The target is a DUF6318 domain-containing protein from Nocardioides.

Target sequence: MRRHLAYAAALLLALTACSGDDPEPKVADPTPSASPSPSESAAPAKEEWEKKTDDGAVAFVEHWVDVFNKARSGGDTEELSRLSSPDCETCSNFMKLIDQIYGAGGSVETKGWRVAQFGEPLNSPAAESVLPISVDQAPQILRKTADSKPQRNSGGRAGFIAFIAWNSGRWQMTRLDITE

Starting nanobody (VHH), numbered sequentially: QVQLQESGGGLVQAGGSLRLSCAASGGTDSIERMAWFRQAPGKAREFAAGISTDFGITDYEDSVKGRFTISRDNAKNTMYLQMNSLKPEDTAVYYCAAGETDLGFYQFFRDEYDYWGKGTQVTVSS

This is the structural model for those sequences.
Amino acid sequence: MRRHLAYAAALLLALTACSGDDPEPKVADPTPSASPSPSESAAPAKEEWEKKTDDGAVAFVEHWVDVFNKARSGGDTEELSRLSSPDCETCSNFMKLIDQIYGAGGSVETKGWRVAQFGEPLNSPAAESVLPISVDQAPQILRKTADSKPQRNSGGRAGFIAFIAWNSGRWQMTRLDITE
Amino acid sequence: QVQLQESGGGLVQAGGSLRLSCAASGGTDSIERMAWFRQAPGKAREFAAGISTDFGITDYEDSVKGRFTISRDNAKNTMYLQMNSLKPEDTAVYYCAAGETDLGFYQFFRDEYDYWGKGTQVTVSS
């Protein structure tokens, strides 16, 4: 939803009944323009996934999945790398695989992953969130090179545990484990 | 049918090294991943190390990480396990396994494999 950060201006609608006859003479003053409120430099509002909150952690996992889908379809792992800790072995393997496929002239065709459900957060230290998730994996066609026979995967639902940590003002994926 | 033949097992003193080989033959174009499993006396078979055939992505059981190195020569359809700093706890029958499922972004090297070798004994004496 691209319009959720709209500033809500208060509109004053006066539905006043006319209150009595008032013979007050009108003073015809030129109304000076109200000074525009100084608008602070419009810093973009933080996205939900950028906030250190429980809702922010959930939003971050969804955002990470969206960035992973983008990396698979486009071959650019730079953004996914920024959202992932170097210690996340699964993250590194995914990026290595994407880099190898696209570096060899291959491709990945898929609608990607979608987080279908979040389970109850597991107990964790304050700077970390541990979120069980259920992921719907769309079908995928993978070509290892431009001329390779396509490899097809029908997809399906899988369970994962996402470990994310807040460090230096942002979330990062630190571990992504499959469950059954 | 894919056939897997292990070699390189034997008796070695603790601290020593061995290199296992697994040669694959018969319809090997379908193999997408290979692994070593091991079974110590009286224990269940357990994953030790795995490798994807085309992408060189590896996975290791924690107890062997840093001591064992898996590799593959795609031209020879042969997988290797270099085992260094061997411990008596590494004593087991080591099995080669191969799978046709392309894991891609589903890094489950420890899951079901389609083909299995007969195993090679590794014995590490103290």
């Amino acid at each position: 939803m691209r319009r959720h950060l709209a500033y809500a201006a208060a509109l004053l609608l006066a539905l006043t009944a006319c209150s009595g006859d008032d013979p007050e003479p009108k003073v015809a003053d030129p109304t000076p323009s109200a000074s525009p409120s100084p608008s602070e430099s419009a810093a973009p509002a933080k996205e939900e996934w950028e906030k250190k909150t429980d809702d922010g952690a959930v939003a971050f996992v969804e955002h990470w999945v969206d960035v992973f889908n983008k990396a698979r379809s486009g071959g650019d792992t730079e953004e996914l790398s920024r959202l992932s800790s170097p210690d996340c072995e699964t993250c590194s393997n995914f990026m290595k695989l994407i880099d190898q496929i696209y570096g060899a002239g291959g491709s990945v065709e898929t609608k990607g992953w979608r987080v279908a459900q979040f389970g109850e957060p597991l107990n964790s230290p304050a700077a970390e969130s541990v979120l069980p998730i259920s992921v719907d994996q769309a079908p995928q066609i993978l070509r290892k090179t431009a001329d390779s026979k396509p490899q097809r995967n029908s997809g399906g639902r899988a369970g994962f545990i996402a470990f994310i940590a807040w460090n230096s003002g942002r979330w990062q994926m630190t571990r992504l484990d499959i469950t059954e | 049918q894919v056939q897997l033949q292990e070699s390189g097992g034997g008796l070695v003193q603790a601290g020593g090294s061995l290199r296992l080989s697994c040669a694959a033959s018969g319809g090997t174009d379908s193999i997408e991943r290979m692994a070593w499993f091991r079974q110590a006396p009286g224990k269940a078979r357990e994953f030790a190390a795995g490798i994807s055939t085309d992408f060189g992505i590896t996975d290791y059981e924690d107890s062997v990480k840093g001591r064992f190195t898996i590799s593959r020569d795609n031209a020879k359809n042969t997988m290797y396990l270099q085992m260094n700093s061997l411990k008596p706890e590494d004593t087991a029958v080591y099995y080669c396994a191969a799978g046709e499922t392309d894991l891609g972004f589903y890094q489950f090297f420890r899951d079901e494999y389609d083909y299995w070798g007969k195993g090679t004994q590794v014995t590490v004496s103290s």

All structures and outcomes here are model predictions, and none has been checked by experiment.

G104R, in the binder's CDR3, gives a predicted loss. Neither this mutant nor the starting design docks convincingly, so contacts cannot explain the difference. The starting design remains the reference.

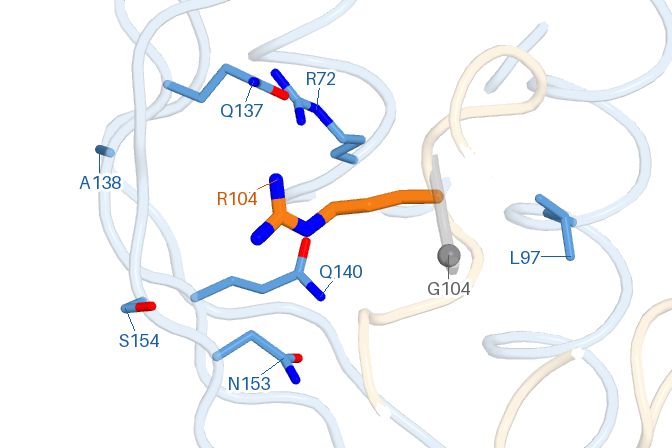
G104R near target R72, L97 and Q137, with the old side chain gray, the new one orange and target residues blue. Each close-up shows one of several predicted models, with close polar atoms joined by dashes; the text goes by what most predictions agree on, which may be fewer bonds.

G56D, in CDR2, brings a predicted gain and becomes the reference. The binder now has a credible pose, in which the backbone of D56 hydrogen-bonds to Q100 on a target helix. Aspartate is less flexible than glycine and may steady the loop.

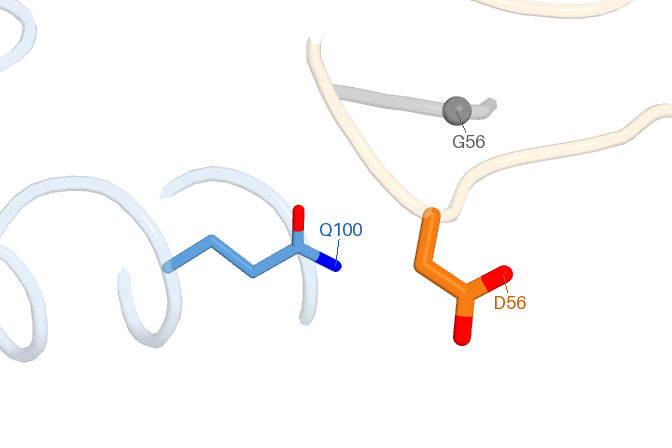
G56D beside target Q100.

With L103R/G104L/Y106F, in CDR3, the result is a predicted gain, and all three edits are kept. Where glycine only grazed target L97, L104 packs against L97 and L142. Position 106 trades its contacts with target N153, G155 and the A138 backbone for W113, while keeping Q137. Position 103 stays unengaged. Added hydrophobic burial may help, but no edit is isolated.

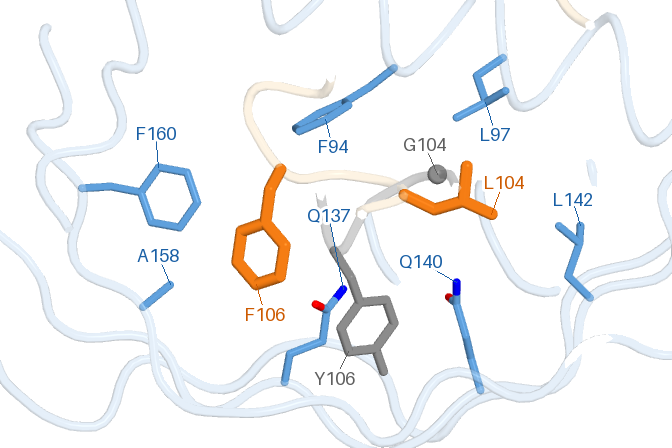
Y106F and G104L near target L97, Q137 and L142, with the old binder laid onto the new pose.

The reversion D56G produces a predicted loss. The backbone hydrogen bond to target Q100 disappears, as does the one from binder T58 to target N93. Position 56 thus seems to influence how the neighboring stretch of CDR2 sits, and D56 stays.

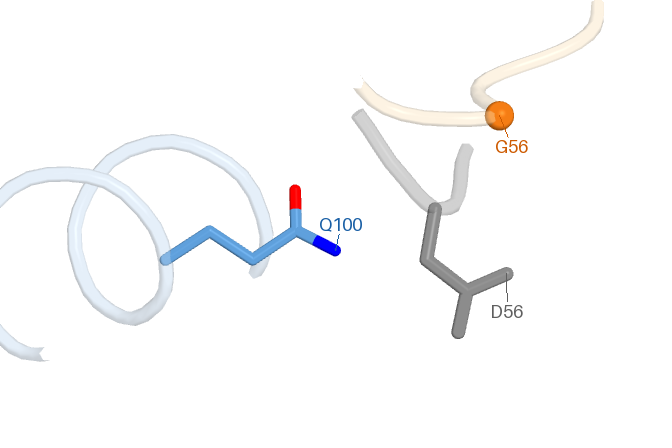
D56G beside target Q100.

D56N/F105Y/D111N leaves the prediction essentially level and is not adopted. The pose shifts, and N56 lacks the bond to target Q100. Binder F105 lay in a largely hydrophobic patch of target F68, R72, F94, L97 and I98, whereas Y105 lies against L97, L142, K144 and N153. N111 turns a faint contact with target I178 into packing and a hydrogen bond to its backbone. These changes may offset one another.

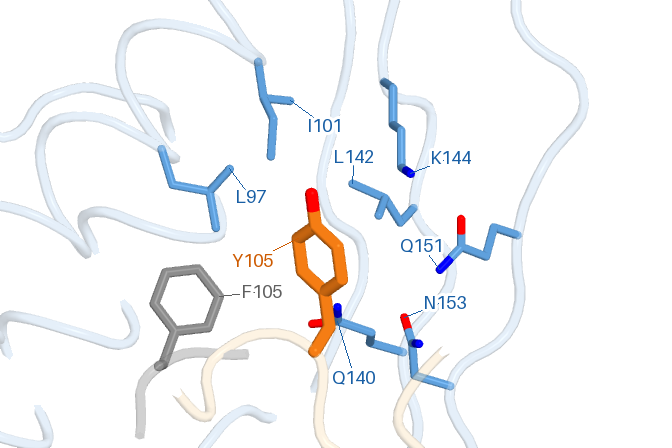
F105Y near target L97, L142, K144 and N153, with the old binder laid onto the new pose.

I57V makes no appreciable predicted difference, so the reference keeps isoleucine. Both side chains rest on target N93, with valine touching L97 in place of K96. Either branched hydrophobic residue appears adequate here.

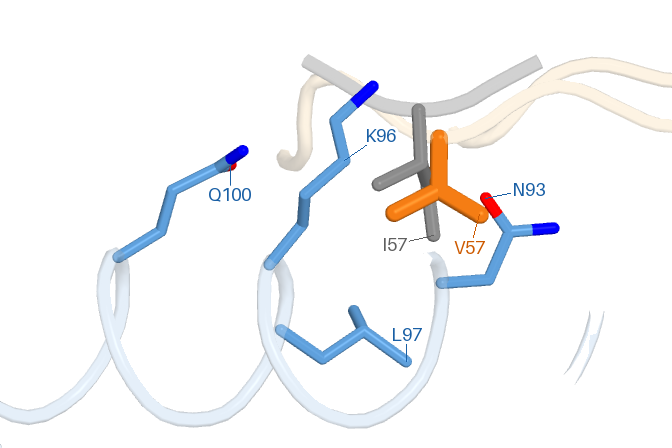
I57V near target N93, K96 and L97.

T101R/Q107L/D111S/E112G yields a predicted gain and is the new reference. In a shifted pose, the previously unengaged position 101 brushes target K144, Q151 and N153, and position 107 moves from target I178 to L97. S111 still only skims I178, and position 112 stays clear. Binder D54 gains contact with target K144, and binder F106 now occupies the patch around target F68 and F94, although L104 leaves L97 and L142. The benefit may come from this rearrangement as a whole.

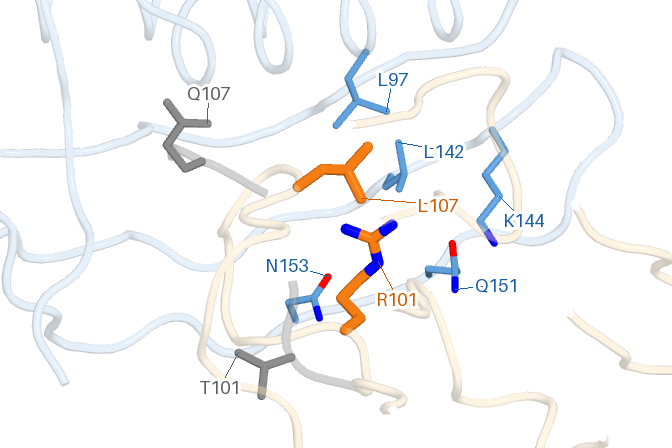
Q107L and T101R near target L97, K144, Q151 and N153, with the old binder laid onto the new pose.

F55G/F105K/F108E/F109W causes a large predicted loss, and the mutant has no reliable pose. In the reference, F55 covers target L97, Q100, I101 and K144, while F105 meets Q137 and A158. Binder F108 lies on target T90, F94, F160 and I178, and F109 on N93. Replacing three of these rings with glycine or charged groups probably strips away too much nonpolar packing.

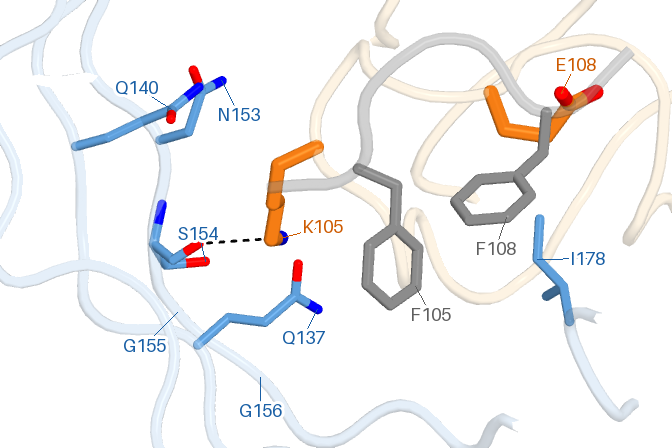
F105K and F108E, with target Q137, N153 and I178 among the residues drawn.

For F55Q/L104D/F109L, the outcome is a predicted loss. The pose moves, and neither Q55 nor L109 holds a lasting target contact. Position 104, previously just against target Q137, adds a salt bridge to R72 and hydrogen bonds to W113 and Q140. These polar links apparently do not repay the lost aromatic packing, which includes binder F108 on target F160.

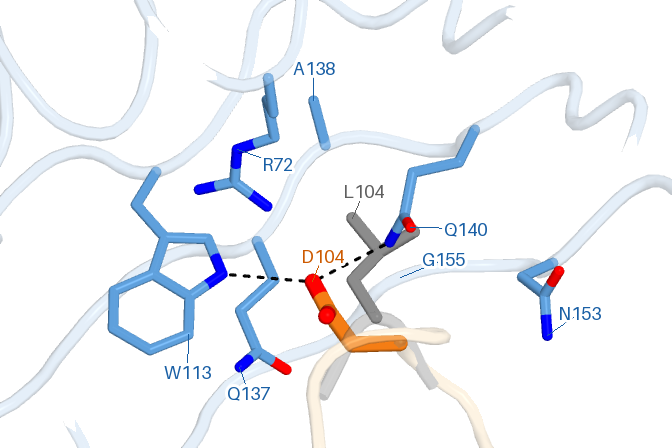
L104D near target R72, W113, Q137 and Q140.

L104G alone is predicted to be neutral, and leucine is retained. Packing on target Q137 fades to a glancing touch, suggesting that this side chain contributes little in the current pose.

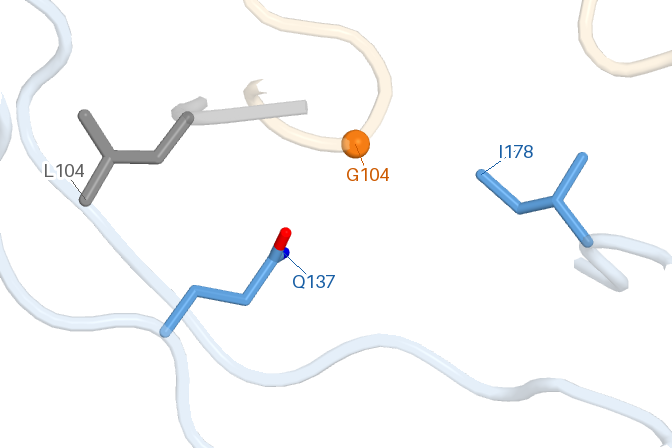
L104G near target Q137 and I178, with the old binder laid onto the new pose.

E32K/R101E/F106Y/L107Q amounts to neither a predicted gain nor a loss, and the reference stands. As the pose shifts, Y106 leaves the patch around target F68 and F94 for Q137, and Q107 moves from L97 to I178. In CDR1, the formerly unengaged position 32 brings a positive charge near target K144, while E101 only grazes N153. New salt bridges, from binder D62 to target R175 and binder D102 to target K144, may compensate.

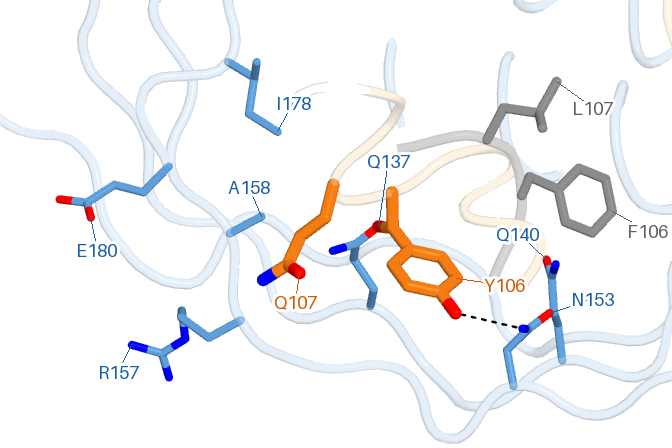
F106Y and L107Q near target Q137 and I178, with the old binder laid onto the new pose.

F55W/F106Y/R110Q comes out as a predicted loss. W55 keeps the same partners as phenylalanine, but Y106 gives up the hydrophobic patch and merely skims target L97. Q110 forfeits the salt bridge to target E89 for a faint contact with D177. Tyrosine has now missed the patch twice, perhaps because its hydroxyl is costly to bury, though the lost salt bridge could matter too.

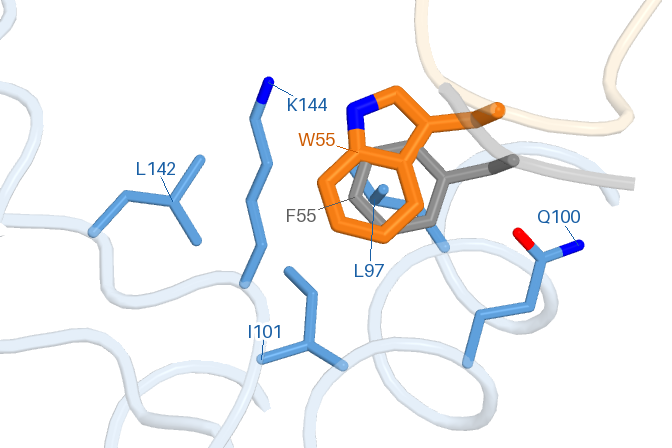
F55W against target L97, Q100, I101 and K144.

A large predicted loss follows F55N/D59K/L107V/F109Q. The pose changes, N55 loses the ring's contacts, and V107 hardly reaches target L97. K59 escapes the repulsion between D59 and target E89 but only brushes L97 and Q100, while Q109 swaps packing on N93 for hydrogen bonds to T90 and N93. Binder D56, I57 and K65 lose their links to target Q100, N93 and E89, respectively. Dislodging CDR2 is a plausible cause.

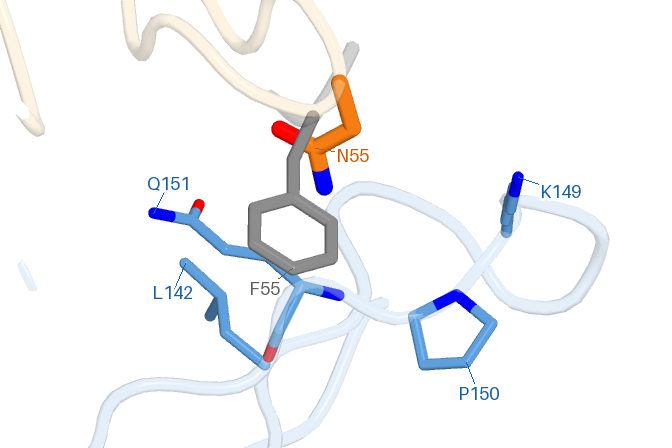
F55N with target L142, K149, P150 and Q151, the old binder laid onto the new pose.

F108P delivers a large predicted gain and becomes the reference. Proline keeps the packing on target T90, F160 and I178 and drops F94, so these contacts alone do not explain the gain. Its ring restricts the backbone and may hold CDR3 in a shape that suits the site.

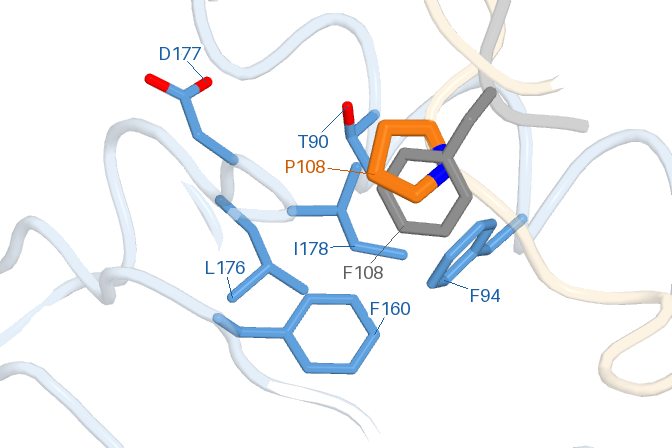
F108P near target T90, F94, F160 and I178.

The CDR2 edits F55N/D56W/I57V/T58V lead to a large predicted loss, with no dependable pose. They remove the F55 ring and replace the residues that bond to target Q100, pack on K96 and L97, and skim N93. I57V was tolerated earlier, which casts suspicion on the other edits.

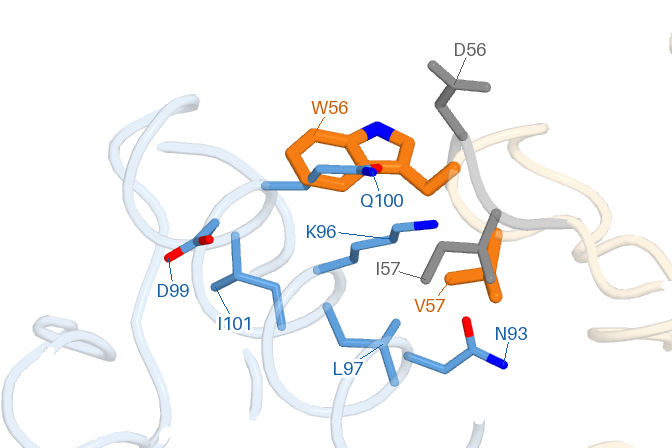
D56W and I57V near target K96, L97 and Q100, with the mutant laid onto the earlier design's pose.

D56L/D59R/F105I/L107Y registers a large predicted loss and cannot be placed confidently. In the reference, D56 bonds to target Q100 and D59 sits near E89. Binder F105 now packs on target L97, I101 and L142, while L107 lightly touches F94 and I178. Any relief of repulsion at E89 may be outweighed by disturbing both loops, but the edits cannot be separated.

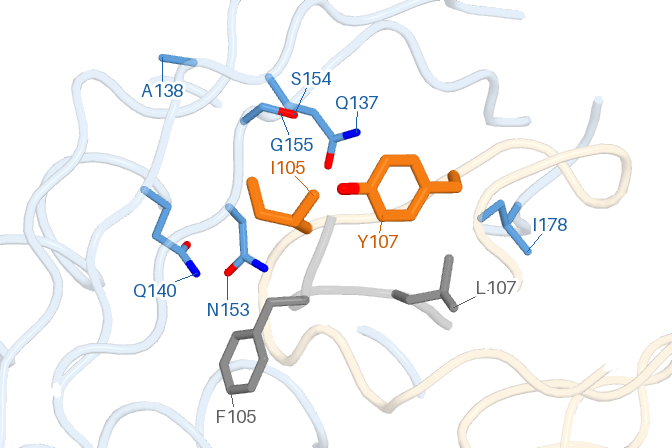
F105I and L107Y, with target Q137, N153 and I178 among the residues drawn.

F55Y leaves the prediction about unchanged and is not carried forward. Tyrosine preserves the packing on target L97, Q100 and I101 and loses only K144, so this site seems to tolerate a hydroxyl on the ring.

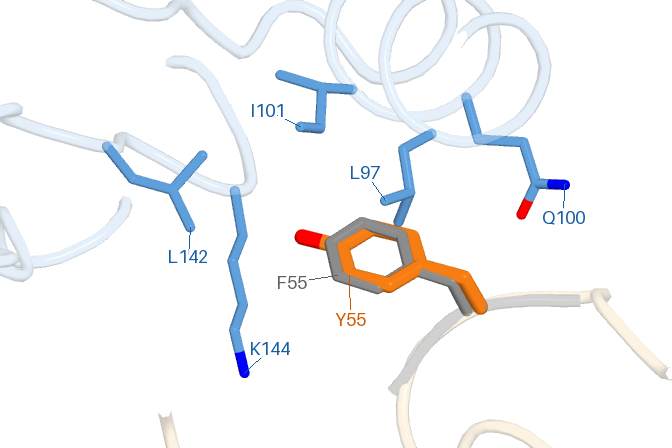
F55Y near target L97, Q100, I101 and K144.

The best design overall carries G56D/T101R/L103R/G104L/Y106F/Q107L/F108P/D111S/E112G. It represents a large predicted gain over the start and has a confidently modelled interface.

Its sequence is: QVQLQESGGGLVQAGGSLRLSCAASGGTDSIERMAWFRQAPGKAREFAAGISTDFDITDYEDSVKGRFTISRDNAKNTMYLQMNSLKPEDTAVYYCAAGERDRLFFLPFRSGYDYWGKGTQVTVSS

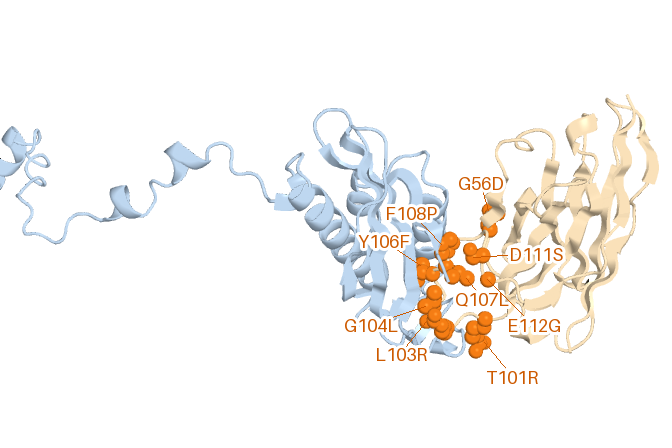
The final complex, with the target pale blue, the binder pale orange and side chains that differ from the start as orange spheres.

The predictions favor a binder that covers the hydrophobic helical surface around target L97. That means phenylalanine or tyrosine at binder position 55, a branched hydrophobic residue at 57, and phenylalanines at 105 and 106, the latter in the patch of target F68, R72, F94, L97 and I98. The clearest single-edit evidence supports proline at 108, against target T90, F160 and I178, and aspartate over glycine at 56, beside target Q100.

Polar contacts complete the modelled interface, although their individual value is untested. Binder D54 and framework K65 form salt bridges with target K144 and E89, binder E32 hydrogen-bonds to target Q151, and binder D102 and R103 bond to the target stretch from N153 to R157.

The predictions discourage glycine or small polar residues at 55, tyrosine at 106, and trading aromatic packing for charged or polar contacts, though these lessons come from combined edits. Binder D59 still faces the like charge of target E89, but both mutants with a positive residue there, each carrying other edits, were large predicted losses.